Side-chain requirements for an antibody against urease subunit beta

A protein surface built from exposed strands and short loops, rich in charged side chains and glycine, poses a chemical problem: its polar groups are already satisfied by water, and a binder must compensate for the water it displaces. The site on urease subunit beta examined here, with an antibody Fv as the binder, was of this kind. All structures and effects on binding were computed from modelled interfaces, and none was measured.

Target sequence: MIPGEIQVAEGVIELNVGRKTVKIRVENTGDRPVQIGSHYHFYEVNPALSFDRELTKGFRLNIASGTAVRFEPGQGREVELVEYAGTKTIYGFRGEVMGKLVGAE

Starting Fv: VH: QITLKESGPTLVKPTQTLTLTCTVSGFSLTKYDIHWIRQPPGKALEWLGVIYPNGKAYYNAAFMSRLTITKDNSKNQVVLTMNNMDPVDTATYYCARRPRYYFYFAYWGQGTLVTVSS VL: DIQMTQSPSSLSASVGDRVTITCKASQDIDDDLAWYQQKPGKAPKLLIYDASKLHTGVPDRFSGSGYGTDFTFTISSLQPEDIATYFCQQTLFWSGTFGQGTKLEIK

This is the structural model for those sequences.
Amino acid sequence: MIPGEIQVAEGVIELNVGRKTVKIRVENTGDRPVQIGSHYHFYEVNPALSFDRELTKGFRLNIASGTAVRFEPGQGREVELVEYAGTKTIYGFRGEVMGKLVGAE
Amino acid sequence: QITLKESGPTLVKPTQTLTLTCTVSGFSLTKYDIHWIRQPPGKALEWLGVIYPNGKAYYNAAFMSRLTITKDNSKNQVVLTMNNMDPVDTATYYCARRPRYYFYFAYWGQGTLVTVSS
Amino acid sequence: DIQMTQSPSSLSASVGDRVTITCKASQDIDDDLAWYQQKPGKAPKLLIYDASKLHTGVPDRFSGSGYGTDFTFTISSLQPEDIATYFCQQTLFWSGTFGQGTKLEIK
């Protein structure tokens, strides 16, 4: 590596390795905004968000780390999810998903 | 086959309360929300409100002070009640259903014209 | 609330003509826009959803395009049965705001 030169492409290559993505349509059926951070296990998000929830076990929003998506009251939008990297063992944020996820084997 | 049908009075007097019933078949009100939409003669469609499977209703702010939407899941009926009718409320009233996750209306009732006059 | 503005309010065209109608949203609605056809005395009929996707059974002479705030609906070759009012709807929110419509006549 030349001094002062950074290979940015390595981050892009890492994003391509071994991760499934899925697009789903999400609607906010409540009267309050809901904001979901990049790290949150999508299966466990606020029940006011309506979507095909079973498809989302082991997935999070495919957005930049430390960012979020906001769902306004009565809003529907498509989001892209990405499978968690590495082990597929996830502890539920509200205790709904414990131990190894279905299909991790 | 998915169907929706509006029923109720076709003539009401100013200040009276309108009650319309949407009878549905081919799907369950425990799984799908139902919307009410009206169209004054020769004018744009106006969304009035929605009732969700859990019974929660949401209304267009312009009408919310005089609208109520309720339902009876066992009778497959959704009921619109609109107080203090005025001649400007003369319109064709529709109930409609959307597919899951999208807010476009693929299924409409035939509509019922309600005339508000003395 | 999101306002939908259509133009023109009416138009007259000959069979075989290409017809274009526009719809503008007061704010960004991505591709969450539907187009409907309504004939006198009938309920609206869905033609296009997500700005450009044809609903099942809709002839391919109908098309739509756009993203954000500016949307276009096109009939590539007008047929006699296409006499109707056409209108757009924002589908981003449950409150589904509708355009005022475009009355299409055949001359």
């Amino acid at each position: 590596m030349i001094p002062g030169e950074i290979q940015v492409a390595e981050g892009v290559i890492e994003l391509n390795v071994g991760r499934k993505t899925v697009k789903i349509r999400v609607e906010n059926t409540g009267d309050r905004p809901v904001q979901i951070g990049s790290h949150y296990h999508f299966y466990e998000v606020n029940p006011a968000l309506s979507f095909d929830r079973e498809l989302t076990k082991g997935f999070r929003l495919n957005i930049a780390s430390g960012t979020a998506v906001r769902f306004e009251p009565g809003q529907g939008r498509e989001v892209e999810l990405v499978e968690y990297a590495g082990t597929k063992t996830i502890y539920g944020f509200r205790g709904e998903v414990m131990g190894k996820l279905v299909g991790a084997e | 086959q998915i169907t929706l049908k509006e029923s109720g009075p076709t003539l009401v007097k100013p200040t009276q309360t309108l009650t319309l019933t949407c009878t549905v078949s081919g799907f369950s009100l425990t799984k799908y929300d139902i919307h009410w939409i009206r169209q004054p003669p020769g004018k744009a469609l106006e969304w009035l409100g929605v009732i969700y499977p859990n019974g929660k209703a949401y209304y267009n702010a312009a009408f919310m002070s005089r609208l109520t939407i309720t339902k009876d899941n066992s009778k497959n009926q959704v009921v619109l009640t609109m107080n203090n009718m005025d001649p400007v409320d003369t319109a064709t009233y529709y109930c409609a259903r959307r597919p899951r996750y999208y807010f476009y209306f693929a299924y409409w009732g035939q509509g019922t014209l309600v005339t508000v006059s003395s | 609330d999101i306002q939908m503005t259509q133009s023109p309010s009416s138009l007259s065209a000959s069979v075989g003509d290409r017809v274009t109608i526009t719809c503008k949203a007061s704010q960004d609605i991505d591709d969450d826009l539907a187009w409907y056809q309504q004939k006198p005395g009938k309920a609206p009929k869905l033609l296009i959803y997500d700005a450009s996707k044809l609903h099942t059974g809709v002839p391919d002479r109908f098309s739509g395009s756009g993203y954000g705030t500016d949307f276009t609906f096109t009939i590539s070759s007008l047929q006699p049965e296409d006499i109707a009012t056409y209108f757009c709807q924002q589908t981003l929110f449950w409150s589904g705001t509708f355009g005022q419509g475009t009355k299409l006549e055949i001359k």

Residues are numbered sequentially along each chain, without an antibody numbering scheme. HC and LC mark the binder's heavy and light chains, and unprefixed residues belong to the target. Each step was compared with the baseline, the best design up to that point.

The first step combined HC tyrosine 101 to serine, HC tyrosine 102 to aspartate and LC phenylalanine 93 to aspartate. Both tyrosines had lain against Arg25, HC Tyr101 also reaching Ser50, Phe51 and Asp52, while LC Phe93 touched Gln75. The mutations were predicted to make a far looser binder. No reliable pose emerged, perhaps because so much aromatic surface had been removed.

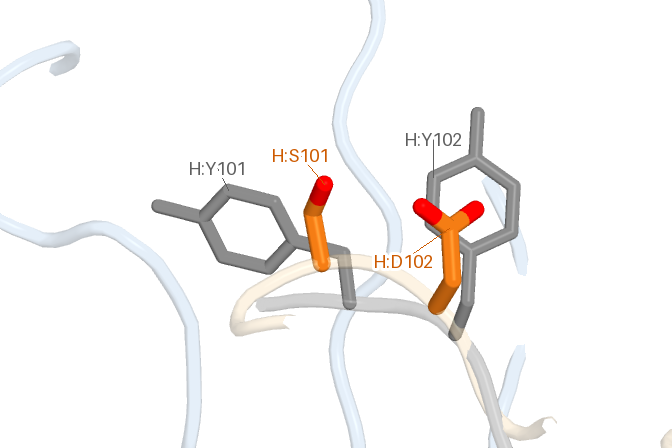
HC tyrosine 101 to serine and HC tyrosine 102 to aspartate, with the old binder overlaid on the new pose, old side chains gray and new ones orange; target residues, blue in close-ups, are too distant to appear. Dashes in these pictures mark polar contacts in a single prediction; some don't hold up in repeat predictions, and the text doesn't count them.

The second step changed HC tyrosine 101 to phenylalanine, at a residue that had hydrogen-bonded to the Asp52 backbone. This was computed to be slightly unfavorable for binding. The ring still met Arg25, Ser50, Phe51 and Asp52, but that bond was gone, suggesting a modest contribution from the hydroxyl.

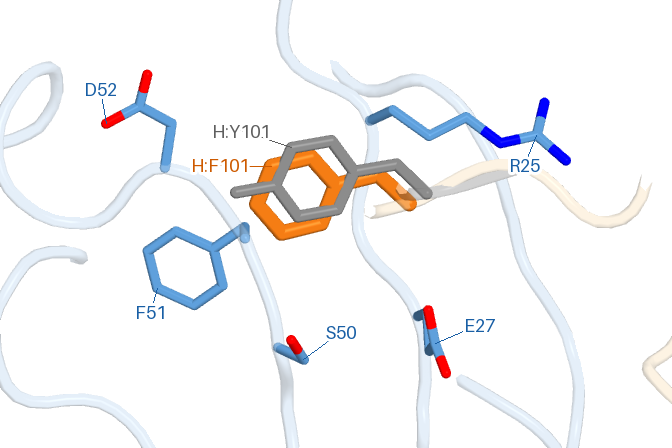
HC tyrosine 101 to phenylalanine, with Arg25, Ser50, Phe51 and Asp52.

Next came HC phenylalanine 103 to asparagine, LC aspartate 32 to lysine and LC phenylalanine 93 to asparagine. HC Phe103 had covered Glu27, Gly74 and Gln75, LC Asp32 had formed a salt bridge with Arg25, and LC Phe93 had touched Gln75. Introduced into the baseline, the set greatly impaired predicted binding. The Fv could not be placed with confidence; lost packing and repulsion from Arg25 were both plausible causes.

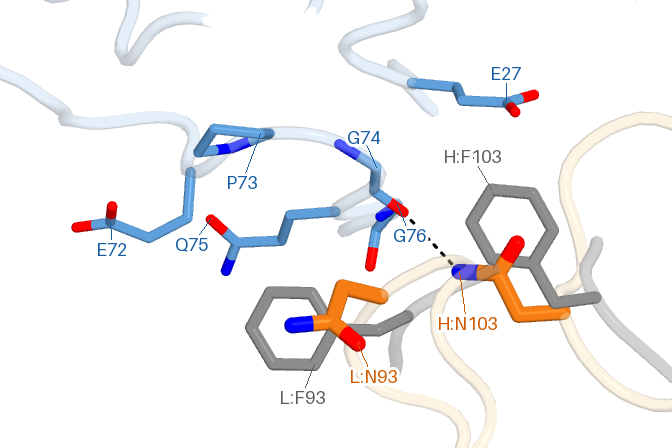
HC phenylalanine 103 and LC phenylalanine 93, each to asparagine, with Glu27 and Glu72 through Gly76.

The fourth step, HC phenylalanine 103 to serine, altered only the ring over Glu27, Gly74 and Gln75. Following it, the target was expected to be bound far worse than by the baseline. No dependable pose remained, implying that a small polar side chain could not fill this central space.

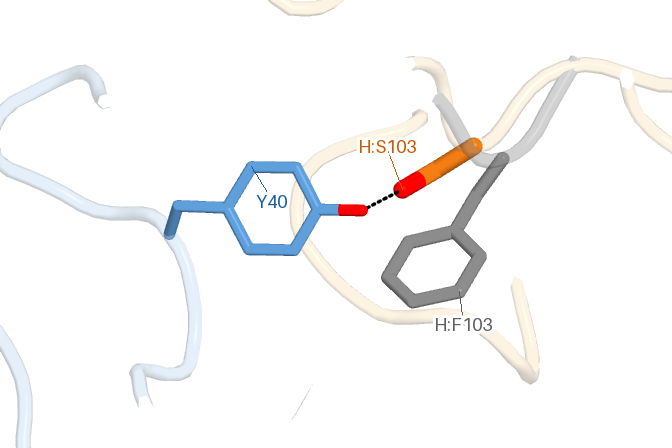
HC phenylalanine 103 to serine, with Tyr40, the old binder overlaid on the new pose.

The fifth step joined HC tyrosine 52 to asparagine, LC aspartate 32 to tyrosine and LC tryptophan 94 to threonine. HC Tyr52 had hydrogen-bonded to Glu27 and touched Thr29, LC Asp32 had paired with Arg25, and LC Trp94 had rested on Thr29, Pro73 and Gly74. The predicted result was a much looser binder. Its placement was uncertain, possibly because both rings around Thr29 were missing.

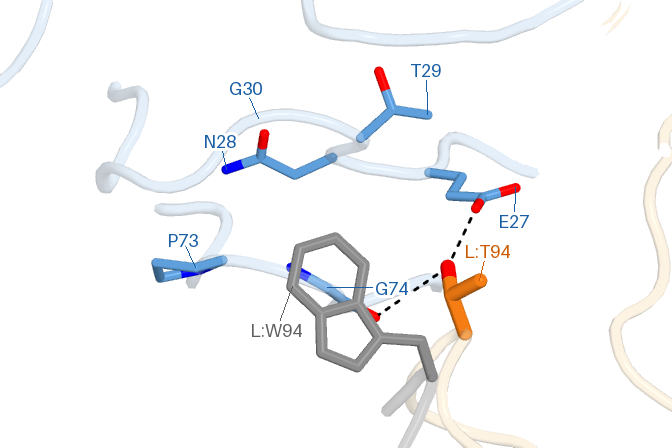
LC tryptophan 94 to threonine, with Thr29, Gly30, Pro73 and Gly74.

In the sixth step, LC aspartate 32 to tyrosine was made alone, replacing the salt-bridge partner of Arg25. It was modelled as strongly favorable for binding and entered the baseline. The tyrosine lay against Arg77 and hydrogen-bonded to the Glu78 backbone. Arg25 lost a backbone hydrogen bond with HC Tyr101 and sat near the like-charged LC Lys53, but found a new salt bridge with LC Asp50. The ring thus appeared to extend the interface while Arg25 stayed paired, and the previous loss probably arose from the accompanying mutations.

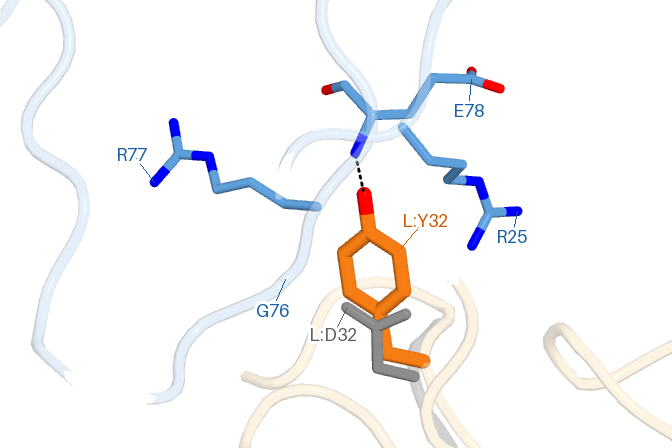
LC aspartate 32 to tyrosine, with Arg25, Gly76, Arg77 and Glu78.

The seventh step comprised HC alanine 106 to valine, LC phenylalanine 93 to tyrosine and LC tryptophan 94 to arginine. The alanine had made no lasting contact, the phenylalanine now met Glu72 and Gln75, and the tryptophan covered Thr29, Pro73 and Gly74. Together the mutations boosted predicted binding, and all were carried forward. LC Tyr93 added a hydrogen bond to Gln75, and LC Arg94 bonded to the backbones of Thr29 and Gly30 while keeping the main-chain bond with Gly74. HC Val106 made no steady contact. Hydrogen-bond donors plausibly suited the loop's exposed carbonyls, although no mutation could be credited individually.

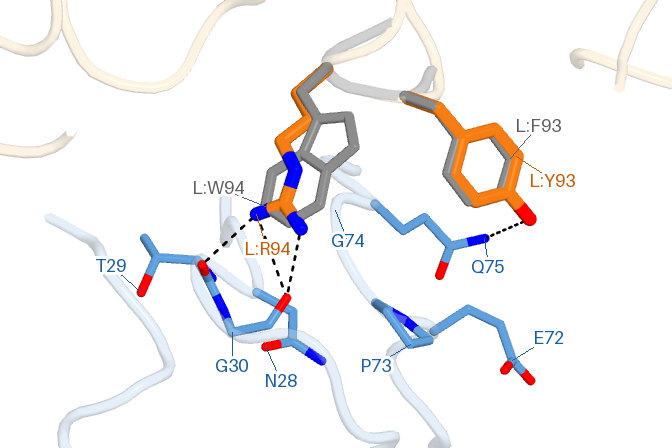
LC tryptophan 94 to arginine and LC phenylalanine 93 to tyrosine, with Thr29, Gly30, Gly74 and Gln75, the old binder overlaid on the new pose.

The eighth step introduced HC lysine 31 to serine, HC phenylalanine 103 to histidine and LC serine 52 to aspartate. Only the phenylalanine had consistently touched the target, at Glu27 and Gly74 through Gly76. The target was expected to be bound about as well as by the baseline, which was retained. Histidine hydrogen-bonded to Glu27 and lay against Glu27 and Gln75, apparently trading some packing for a polar contact.

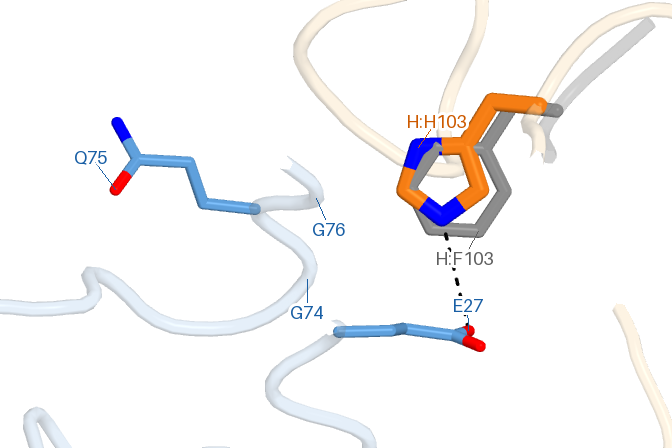
HC phenylalanine 103 to histidine, with Glu27, Gly74, Gln75 and Gly76.

The ninth step combined HC arginine 98 to asparagine, HC phenylalanine 103 to histidine and LC tyrosine 93 to phenylalanine. The arginine had formed a salt bridge with Glu27, which HC Phe103 also touched, and the tyrosine had bonded to Gln75. The binder was predicted to be neither tighter nor looser, and the baseline stood. The salt bridge and the Gln75 bond disappeared, but histidine bonded to Glu27 and HC Tyr52 settled against it, perhaps in compensation.

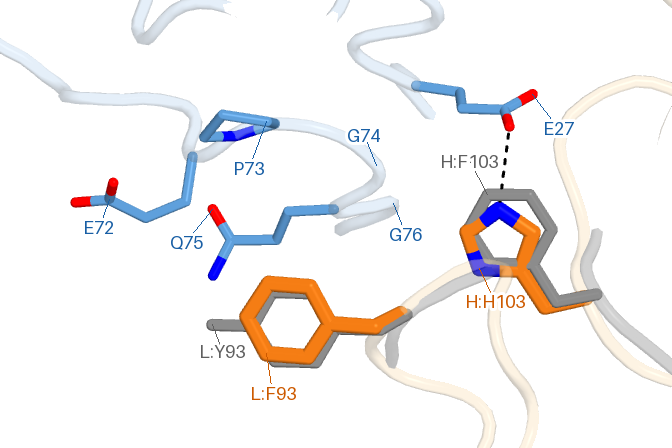
HC phenylalanine 103 to histidine and LC tyrosine 93 to phenylalanine, with Glu27, Glu72 and Gln75.

The tenth step made HC phenylalanine 103 to tyrosine, LC tyrosine 32 to histidine and LC tyrosine 93 to serine. These rings had respectively contacted Glu27 and Gly74 through Gly76; Arg25, Arg77 and Glu78; and Glu72 and Gln75. The combination was computed to be highly unfavorable. HC Tyr103 bonded to the Gly74 backbone and LC His32 to Arg25, but the Glu78 bond was lost, LC Ser93 only grazed the target, and HC Tyr52 lost its bond to Glu27. Reduced LC coverage may have been responsible, though the mutations were not separated.

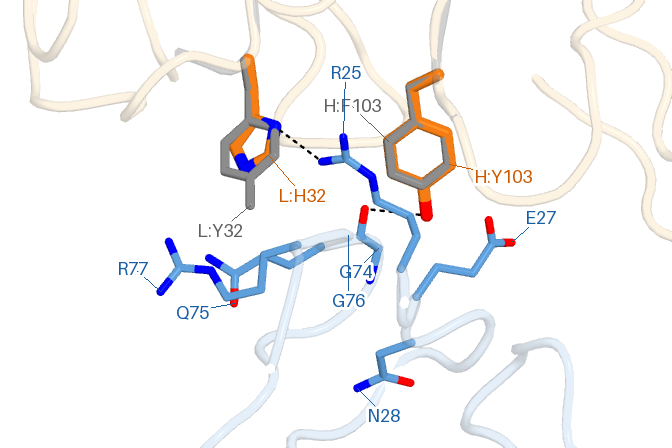
HC phenylalanine 103 to tyrosine and LC tyrosine 32 to histidine, with Arg25, Glu27, Gly74 and Arg77.

The eleventh step isolated HC phenylalanine 103 to histidine, at the ring spanning Glu27 and Gly74 through Gly76. Placed in the baseline, it left predicted binding essentially unaltered and was not kept. Histidine again bonded to Glu27, while HC Tyr101 lost its bonds to the Phe51 and Asp52 backbones. Set beside the serine result, this suggested that a flat ring mattered more than hydrophobicity.

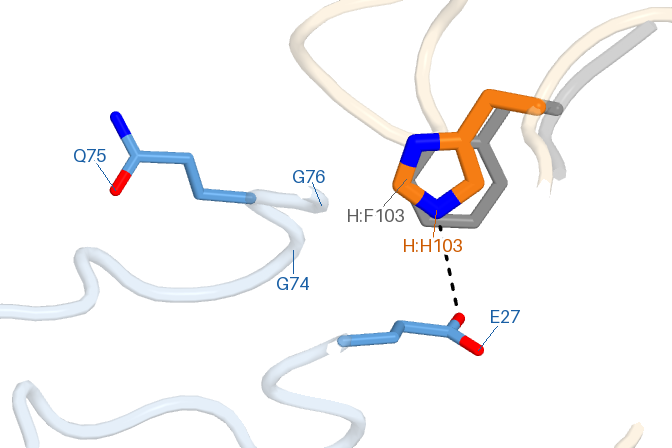
HC phenylalanine 103 to histidine, with Glu27 and Gly74 through Gly76.

The twelfth step brought HC tyrosine 58 to serine, HC arginine 98 to lysine and LC arginine 94 to glutamine. HC Tyr58 had covered Gly30 and Asp31, HC Arg98 had paired with Glu27, and LC Arg94 had bonded to Thr29, Gly30 and Gly74. Afterwards the target was expected to be bound far worse. Lysine preserved the salt bridge, but the other two positions let go of Thr29 through Asp31, and HC Tyr52 lost its Glu27 bond. Release of that loop seemed the likeliest cause.

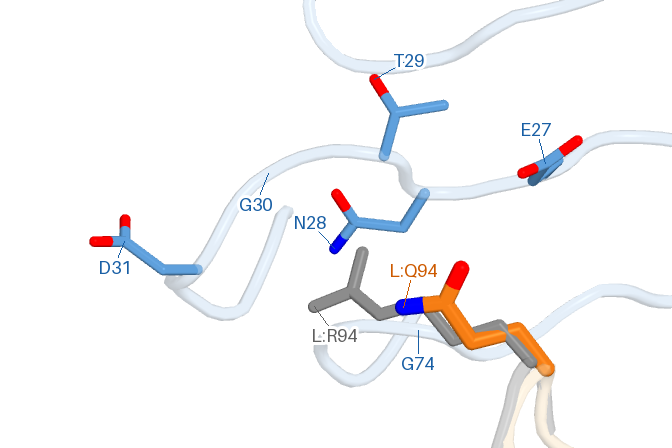
LC arginine 94 to glutamine, with Thr29, Gly30, Asp31 and Gly74.

The thirteenth step grouped HC phenylalanine 103 to histidine, LC serine 52 to aspartate and LC tyrosine 93 to phenylalanine. Both rings had met Gln75, the HC ring also covering Glu27, whereas the serine had no stable contact. The modelled binder was about as tight as the baseline, which remained. Histidine bonded to the Gly74 and Gly76 backbones, and HC Phe27 and HC Tyr32 reached Ile2, possibly offsetting the lost hydrogen bond to Gln75.

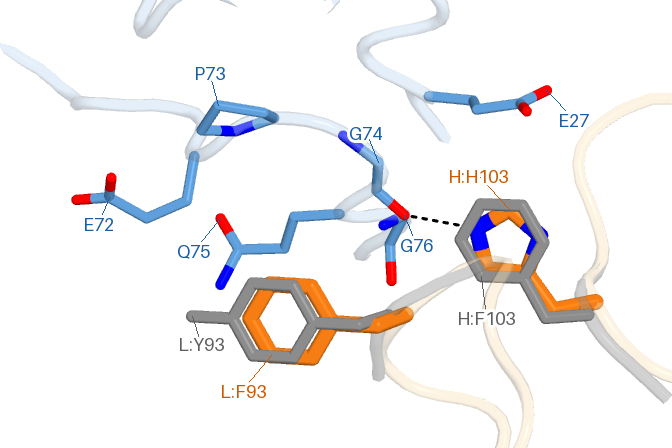
HC phenylalanine 103 to histidine and LC tyrosine 93 to phenylalanine, with Glu27 and Glu72 through Gly76.

The fourteenth step combined HC aspartate 33 to proline, HC phenylalanine 103 to histidine and LC serine 95 to asparagine. Only the phenylalanine, over Glu27 and Gly74 through Gly76, had made persistent contact. The set was predicted to be slightly favorable and was adopted. Histidine touched Glu27 and bonded to the Gly74 backbone, HC Tyr52 gained packing against Glu27, and the other new residues made no steady contact. The contacts did not clearly explain the gain, although removing a negative charge near Glu27 may have helped.

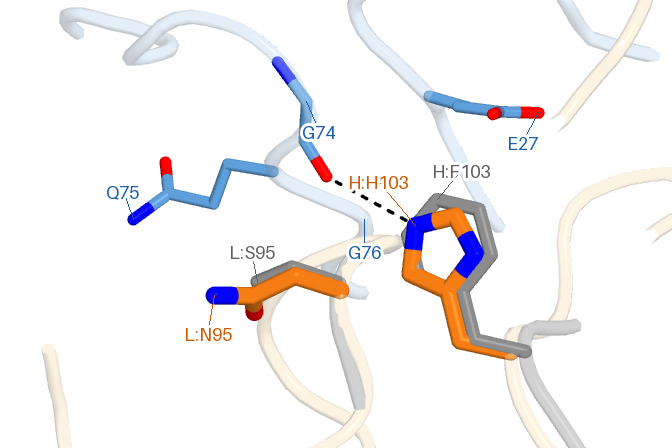
HC phenylalanine 103 to histidine and LC serine 95 to asparagine, with Glu27, Gly74, Gln75 and Gly76.

This design was the best overall, with a confidently modelled interface and far better predicted binding than the start. It carried HC Pro33, HC His103, HC Val106, LC Tyr32, LC Tyr93, LC Arg94 and LC Asn95.

Final Fv: VH: QITLKESGPTLVKPTQTLTLTCTVSGFSLTKYPIHWIRQPPGKALEWLGVIYPNGKAYYNAAFMSRLTITKDNSKNQVVLTMNNMDPVDTATYYCARRPRYYHYFVYWGQGTLVTVSS VL: DIQMTQSPSSLSASVGDRVTITCKASQDIDDYLAWYQQKPGKAPKLLIYDASKLHTGVPDRFSGSGYGTDFTFTISSLQPEDIATYFCQQTLYRNGTFGQGTKLEIK

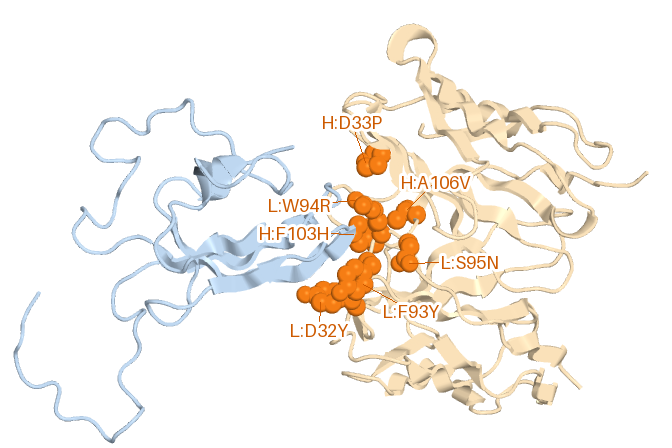
The whole final complex, with the target pale blue, the binder pale orange and side chains differing from the start as orange spheres.

The predictions favored rings that covered this polar surface while hydrogen-bonding to its backbone. The clearest preferences were tyrosine at LC 32, against Arg77 and Glu78 with LC Asp50 pairing Arg25; phenylalanine or histidine at HC 103, between Glu27 and Gly74; and, more mildly, tyrosine at HC 101. Combined mutations supported holding the Thr29 loop with HC Tyr52, HC Tyr58 and a long donor such as LC Arg94, and keeping an aromatic residue at LC 93 against Gln75. Individual salt bridges appeared replaceable. The changes to avoid were exchanges of interface rings for small polar side chains, since every design containing one was predicted to bind far worse.